# Side-chain swaps in a minibinder against ADP-ribose pyrophosphatase

The target is ADP-ribose pyrophosphatase from Bacillota.

Target sequence: MELKETTISSEKIYDGIIISVEKDTVRLPNGNTSVREVVRHPGGVCVCAVDADLNLFFVRQFRYPYQMEILELPAGKLDKEGEDPYEGALRELKEETGIIAADMMPLGEIYPSVGFTDEVIHLYLAVNIEQKEQCLDEDEFINVEKIPLGKAVEMSLKGELRDAKTVACVLKAYIILEQLQREAEQSQGKEQ

Starting binder sequence: HPLTDLEKVYIILEEAARVMDESRDKNERRYARSLLAVILFFVKRVGKPSFKEVIREIEEVLAR

Computed backbone of the complex, before any changes:
């Protein structure tokens, strides 16, 4: 069955600071027309930074749409069209936590809401990190929470972390690190 | 045999080092480098004596 929908017309109904909203008339595969409401978004990044003791670094932010503070991994919007997400992720990590990472592993991309937005979030695992003194200042300390990886995974599984990109990034990082742990244990057993 | 898994690490090390030196695609170079960084993080954390030489070699490649 053909699935593609084609745009007949597109009307921008809101042009905001961060997002724009379109109302498109589309032709369905059966020849009928329908409406699609689309939120255009510049995209974002999310970083799971891990220290040598397997602690993760979270931030707590007020999220206006939910009217509450939400515990998340460091994240941010890409500043401009075409910004290298890798460089954006390094910048956001440093700005929000004071953490500098020498290297990050890409963990892929996620689409947080495929039904109405084109937002793409780029996920990263950062290791071999350096924590600057300013991250520990009163302002930075208030916003940053250090959580062991195992606890973060438990929180993800119990639904205590509600931010989708945070859950995805924590669990992907866990699977990679768990796989490396298992391989080292197999190697250790093979030694004696 | 522990050398089977350690041999895989050395194969990855050699290929990643080659990609870091030779690839014209910066994303390929970044990925190769990041894979070594994650492996280094883990092998240092485990800290077995049998990892001592591979740690040194990975650190040398990453210092480039």
């Amino acid at each position: 069955m053909e699935l593609k929908e084609t745009t007949i017309s597109s009307e921008k109904i809101y042009d905001g600071i961060i997002i724009s909203v379109e109302k498109d008339t589309v032709r369905l595969p059966n020849g009928n027309t329908s409406v699609r409401e689309v939120v255009r978004h510049p995209g974002g990044v999310c970083v799971c930074a891990v220290d040598a003791d397997l602690n993760l670094f979270f931030v707590r932010q007020f999220r206006y749409p939910y009217q509450m503070e939400i515990l998340e991994l460091p994240a941010g919007k890409l500043d401009k069209e075409g910004e290298d997400p890798y460089e954006g992720a390094l910048r956001e990590l440093k700005e929000e936590t004071g953490i500098i990472a020498a290297d990050m592993m890409p963990l892929g991309e996620i689409y947080p809401s495929v039904g109405f937005t084109d937002e793409v979030i780029h996920l990263y695992l950062a290791v071999n990190i350096e924590q600057k003194e300013q991250c520990l200042d009163e302002d930075e300390f208030i916003n940053v929470e250090k959580i062991p990886l195992g606890k973060a995974v438990e929180m993800s599984l119990k639904g205590e972390l509600r931010d989708a990109k945070t859950v995805a990034c924590v669990l992907k990082a866990y699977i990679i690190l768990e796989q490396l742990q298992r391989e080292a244990e197999q190697s250790q057993g093979k030694e004696q | 045999h522990p050398l089977t898994d350690l041999e895989k690490v050395y194969i990855i090390l050699e290929e990643a080092a080659r990609v870091m030196d030779e690839s014209r695609d910066k994303n390929e170079r970044r990925y190769a480098r990041s894979l070594l960084a994650v492996i280094l993080f883990f092998v240092k954390r485990v800290g077995k004596p049998s990892f001592k030489e591979v740690i040194r070699e990975i650190e040398e490649v990453l210092a480039r």

All structures and binding effects here are computed rather than measured, and they may be mistaken.

## Helix 2 and the binder's N-terminal region

Candidate 1 makes two swaps in helix 2 of the starting design, which is the first baseline: R30->H and F41->A. Binder R30 forms salt bridges with target D84 and E87 and lies against Y86, while binder F41 rests among target D51, A52, L54, V127 and L177. The binder bearing both swaps is predicted to engage the target far less tightly than the baseline does. It cannot be placed reliably on the target, so its contacts are unknown. Losing the charge pairs and losing a large nonpolar ring could both contribute.

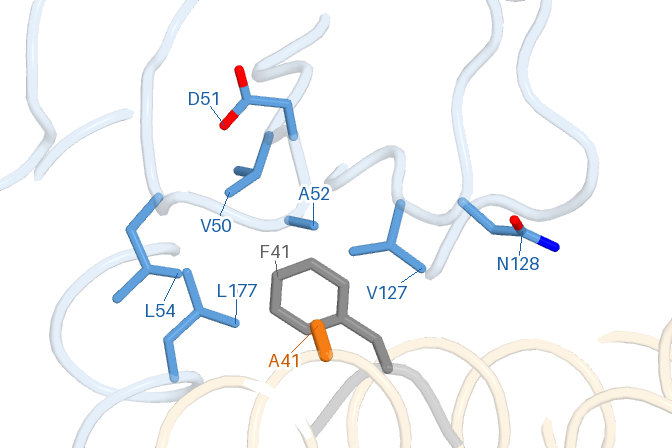
The F41->A swap, with the old side chain in gray, the new one in orange and target residues, including L54, V127 and L177, in blue. Only one of the repeated predictions is pictured each time, with dashes for its possible hydrogen bonds; the description keeps to bonds found in a majority of the models.

Candidate 2 combines H1->E and F42->N. Binder H1 has no lasting contact with the target, and F42, in helix 2, leans on L180 and Q181 of a target helix. With these swaps, the design is expected to bind about as well as the baseline, which is retained. N42 still meets target L180, and new hydrogen bonds join binder R45 to target Q181 and binder K48 to the backbone of target A184 and E185. Either the ring contributes little or these bonds offset its loss.

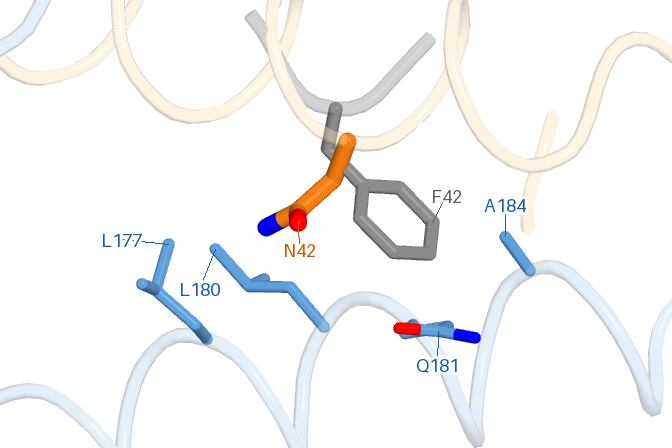
The F42->N swap beside target L177, L180, Q181 and A184.

Candidate 3 carries R30->H alone, replacing the arginine that reaches target D84, Y86 and E87. Against the target, this variant performs worse than the baseline in the prediction. No dependable bound arrangement emerges, but histidine is shorter than arginine and mostly neutral, so it probably cannot sustain the salt bridges. The larger decline in candidate 1 suggests that F41->A has a cost of its own.

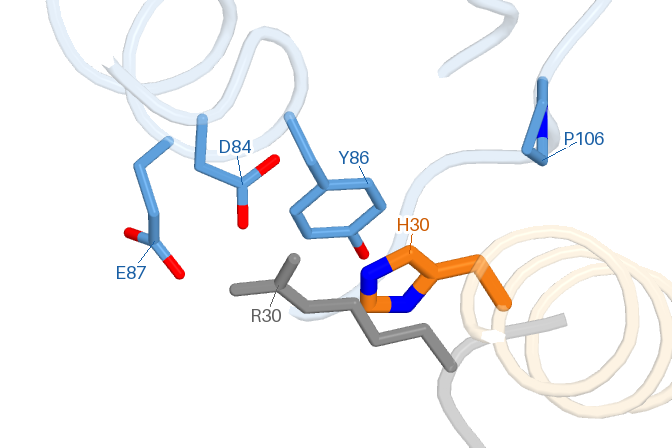
The R30->H swap with target D84, Y86, E87 and P106.

Candidate 4 introduces D5->F in helix 1, where the aspartate touches only target S187. The computed outcome for binding is a large improvement, and this candidate becomes the baseline. F5 spreads across E183, A184 and S187 of the target helix, while binder K48 gains hydrogen bonds to target S187 and the backbone of A184 and E185. The ring likely covers the surface left open by the small alanine, and the swap also removes a negative charge near target E183.

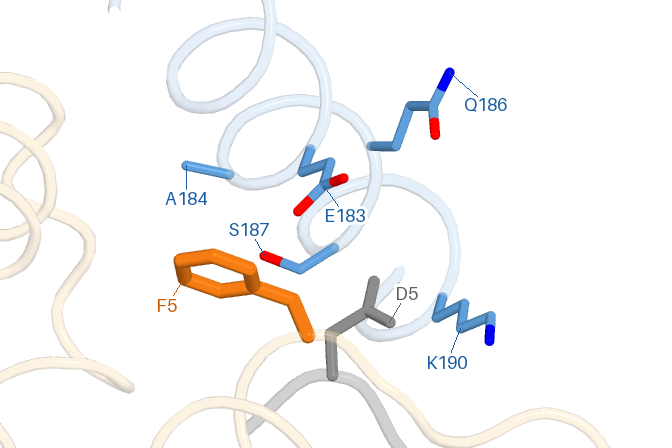
The D5->F swap near target E183, A184 and S187.

Candidate 5 places R30->P in helix 2, at the residue that pairs with target D84 and E87 and rests on Y86. When this swap is made, predicted binding goes down sharply. P30 holds no persistent contact, and the salt bridge between binder K26 and target D84 also disappears, although binder V38 now meets target V127. Proline removes the charge and, lacking a backbone NH, may also distort the helix.

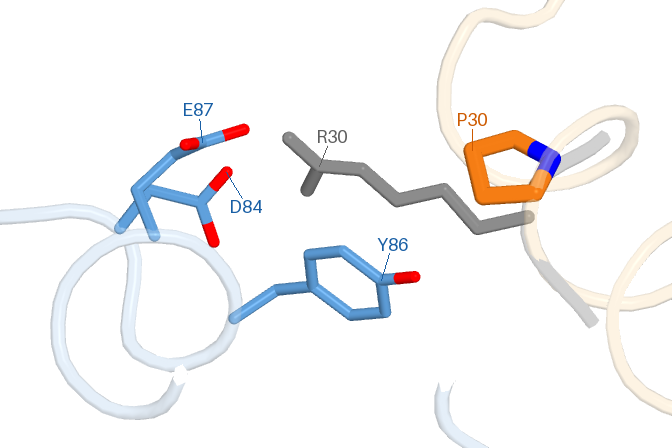
The R30->P swap facing target D84, Y86 and E87.

## The loop after helix 2 and the aromatic contacts

Candidate 6 makes K48->Q in a binder loop. The lysine hydrogen-bonds to target S187 and the backbone of A184 and E185, and it lies along Q188. On assessment, the modelled binder performs like the baseline, and the swap is not kept. Q48 retains only the Q188 contact, binder F51 leaves target A184, and binder F5 gains a backbone hydrogen bond with target S187. The lysine's bonds seem dispensable, which suggests that they are not the main source of the gain in candidate 4.

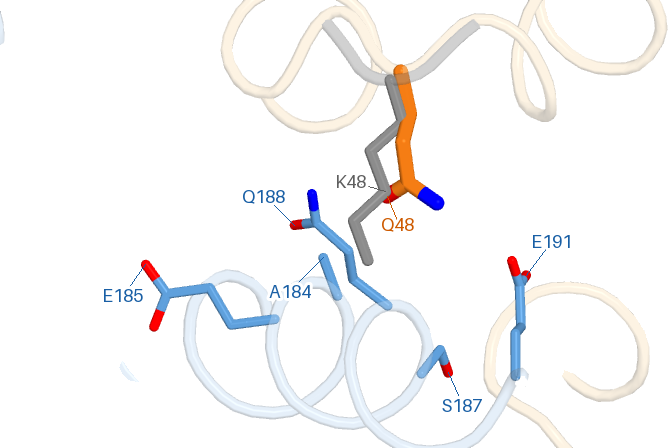
The K48->Q swap alongside target A184, E185, S187 and Q188.

Candidate 7 alters two phenylalanines through F5->L and F41->Y. In the baseline, F5 covers target E183, A184 and S187, and F41 sits against target D51, A52, L54 and V127. The binder with this pair is expected to hold the target much less tightly than the baseline does.

L5 reaches only target A184, and binder K48 loses its hydrogen bonds, though binder K8 gains a salt bridge to target E183. Y41 contacts target V50, L54 and V127 and hydrogen-bonds to the backbone of D51. Leucine may cover too little of the target helix, or the hydroxyl may fit poorly in a largely nonpolar site. The two effects cannot be separated.

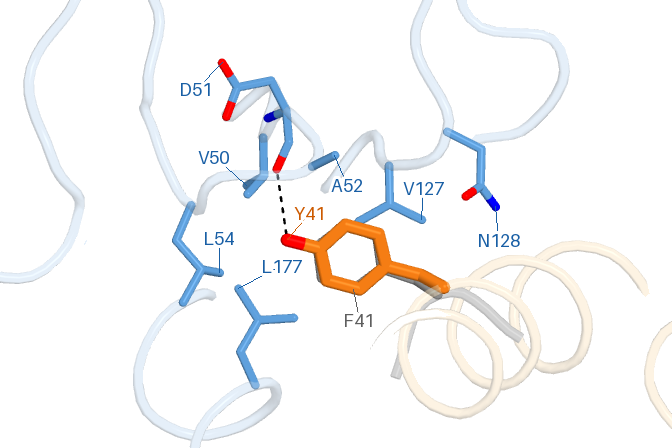
The F41->Y swap among target V50, D51, A52, L54 and V127.

## The arginines of helix 2

Candidate 8 reverses a charge with R30->E, where the arginine bridges target D84 and E87 and contacts Y86. With glutamate swapped in, the design ends up a far weaker predicted binder. E30 only grazes target Y86, and binder R33 no longer lies against target D103. Repulsion from the two target carboxylates probably adds to the cost of the lost salt bridges.

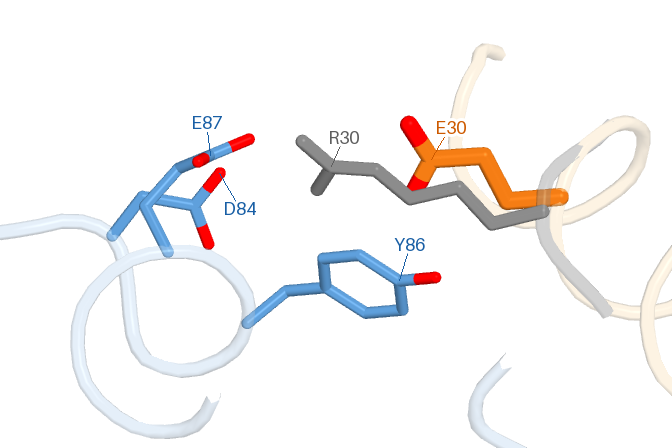
The R30->E swap opposite target D84, Y86 and E87.

Candidate 9 joins T4->Q with R30->Y. Binder T4, in the N-terminal loop, touches target K190, and R30 engages target D84, Y86 and E87. In the prediction, this variant fares far worse against the target than the baseline. Q4 has no stable partner, and Y30 keeps only Y86. Contacts also shift along helix 2: binder Y31, S34 and V38 gain target M105, the M104 backbone and V127, respectively, while binder R33 loosens from target D103 and binder F41 from V127. The missing salt bridges are a plausible cause, but T4->Q may share responsibility.

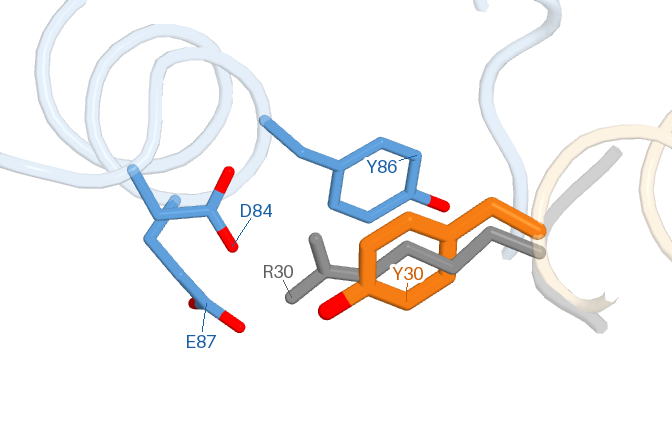
The R30->Y swap next to target D84, Y86 and E87.

Candidate 10 applies R45->A late in helix 2, where the arginine hydrogen-bonds to the backbone of target A52 and leans on L54. The result is a decline in predicted binding. A45 makes no sustained contact, presumably because a methyl group has little reach and cannot donate a hydrogen bond.

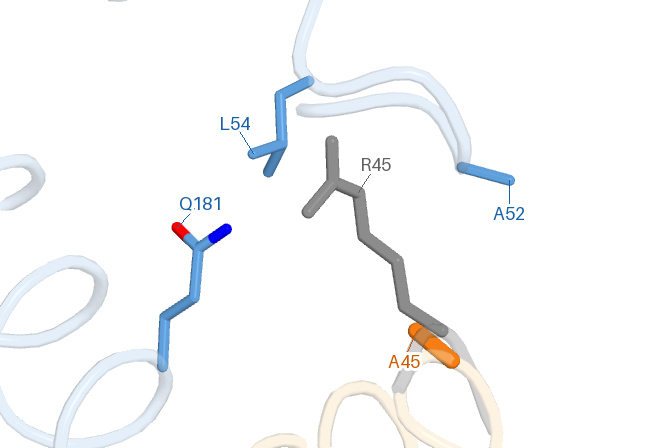
The R45->A swap with target A52, L54 and Q181.

## The interface margin and the middle of helix 2

Candidate 11 pairs M20->I in helix 1 with K44->R in helix 2. Neither original residue contacts the target consistently. When both swaps are made, computed binding goes up, and they join F5 in the baseline. I20 still has no regular target contact, and R44 only brushes target N128. Meanwhile, binder L35 loses target M105, and binder K48 loses its bonds to the backbone of target A184 and E185. These contacts do not explain the gain, and neither swap can be credited alone.

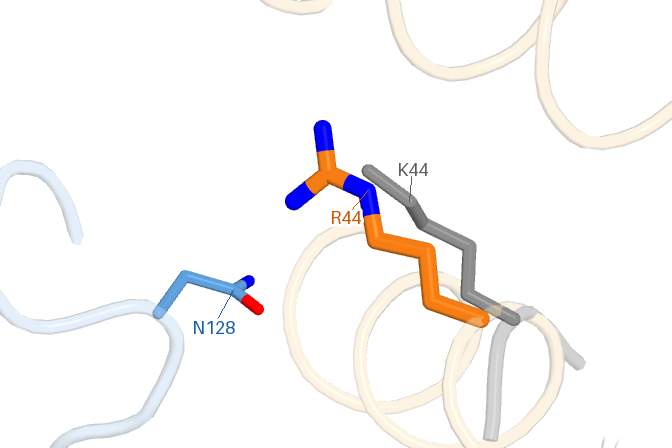
The K44->R swap near target N128.

Candidate 12 makes S34->G in the middle of helix 2, where the serine sits against M105 on a target strand. The binder is predicted to outperform the baseline, and G34 is carried forward. The glycine makes only faint contact with target M104 and M105, but binder Y31 now reaches target M105 and binder V38 reaches target L125. Glycine usually destabilizes a helix, yet removing the side chain here may let the larger neighbors settle closer to the nonpolar surface.

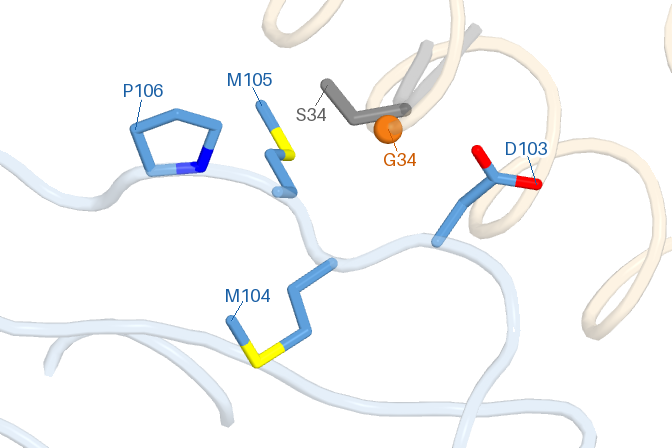
The S34->G swap across from target D103, M104, M105 and P106.

## Contacts around the target's acidic residues

Candidate 13 carries R30->L, exchanging the partner of target D84, Y86 and E87 for a nonpolar residue. As modelled, the binder bearing this swap engages the target less tightly than the baseline does. L30 preserves the contact with Y86 but forms neither salt bridge. Leucine suits a helix and may stand in for the aliphatic part of arginine, but that apparently does not make up for the charge.

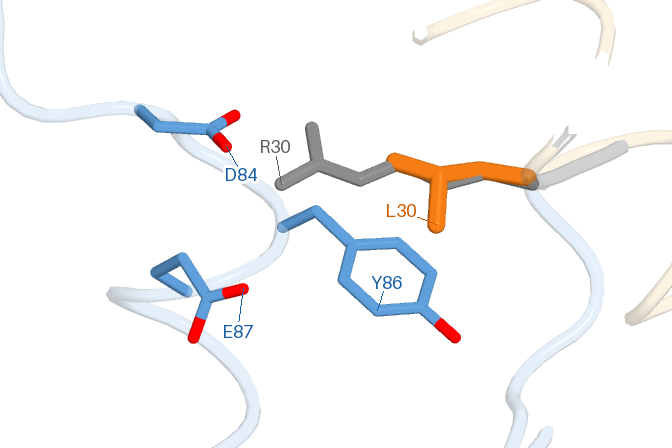
The R30->L swap beside target D84, Y86 and E87.

Candidate 14 introduces R33->Y in helix 2. The arginine lies against D103 in a target loop and forms a salt bridge with it. Swapping in tyrosine leaves a much weaker binder in the prediction. Y33 scarcely reaches D103, although binder V38 picks up target V127. The likely cause is the lost charge pair, which a neutral, less flexible side chain cannot replace.

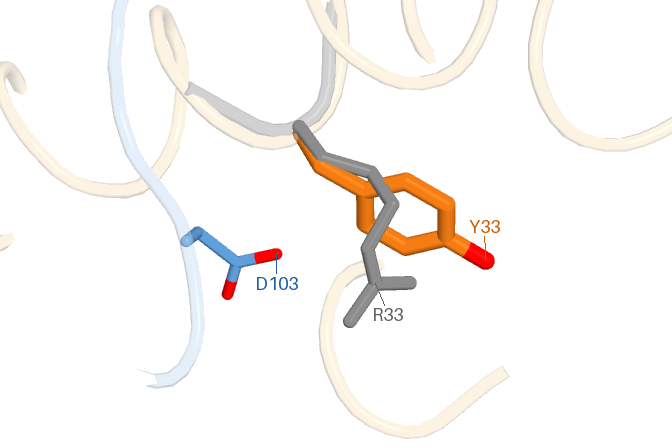
The R33->Y swap with target D103.

Candidate 15 makes F5->P in helix 1, where the phenylalanine covers target E183 and A184 and shares a backbone hydrogen bond with S187. This variant is expected to perform worse against the target than the baseline. P5 touches only S187. Binder V38 loses target L125, binder F41 loses target V50, and binder F42 trades target A184 for L177. Like the original aspartate, proline seems to cover too little of the target helix.

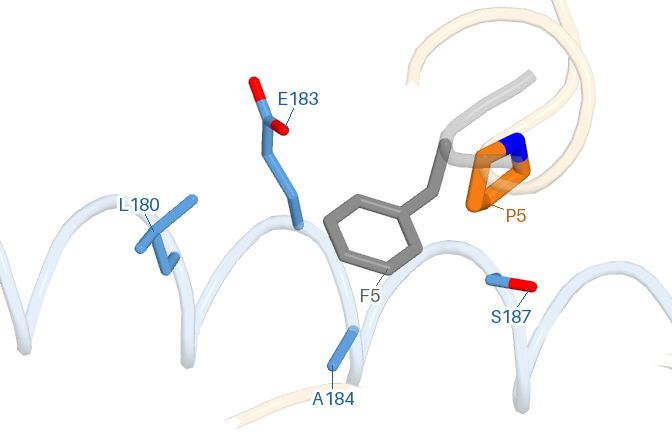
The F5->P swap along target L180, E183, A184 and S187.

Candidate 16 applies R45->N to the helix 2 residue that bonds to the backbone of target A52 and rests on L54. The predicted outcome is essentially no change in binding, so the baseline stands. N45 keeps the hydrogen bond to A52 without the L54 contact, and binder K48 moves off target Q188. Taken with the alanine result, this suggests that the hydrogen bond matters more here than charge or length.

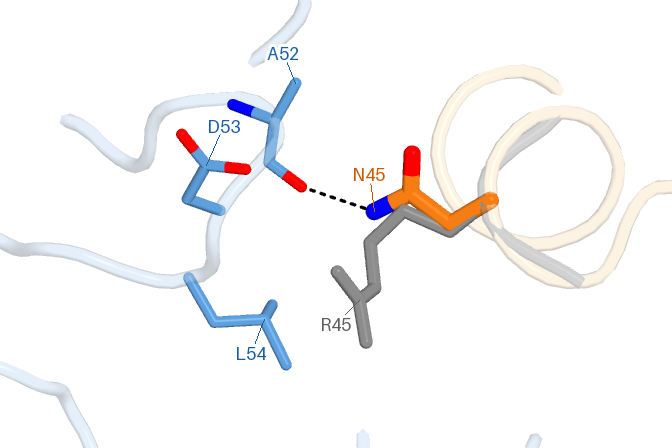
The R45->N swap near target A52, D53 and L54.

## The complete interface

The best design overall is candidate 12, which carries D5->F, M20->I, S34->G and K44->R. Its predicted binding is far better than that of the starting design, and its interface, which includes a hydrogen bond from binder R44 to target N128, is modelled with confidence.

Final binder sequence: HPLTFLEKVYIILEEAARVIDESRDKNERRYARGLLAVILFFVRRVGKPSFKEVIREIEEVLAR

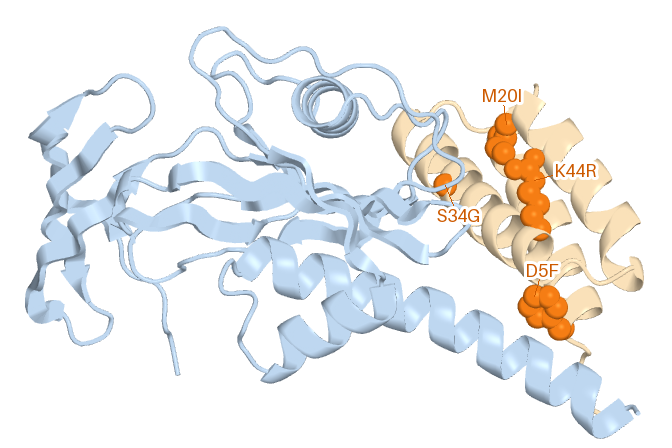
The final complex, with the target in pale blue, the binder in pale orange and the side chains that differ from the start as orange spheres.

The predictions favor a binder that meets this target's acidic residues with arginines, at position 30 for target D84 and E87 and at position 33 for target D103. They also favor phenylalanine at binder position 5, over target E183 and A184, and glycine at position 34, opposite target M105. Phenylalanine appears preferable at binder position 41, against target L54 and V127, although its replacements occur only alongside other swaps. Binder position 45 seems to need a hydrogen-bond donor for the backbone of target A52, and either arginine or asparagine serves. Binder I20 and R44 are supported only as a pair, while positions 42 and 48 tolerate asparagine and glutamine, respectively.

The predictions disfavor neutral or acidic residues at binder position 30, tyrosine at 33, aspartate or proline at 5 and alanine at 45. With less certainty, they also argue against leucine at 5 and alanine or tyrosine at 41.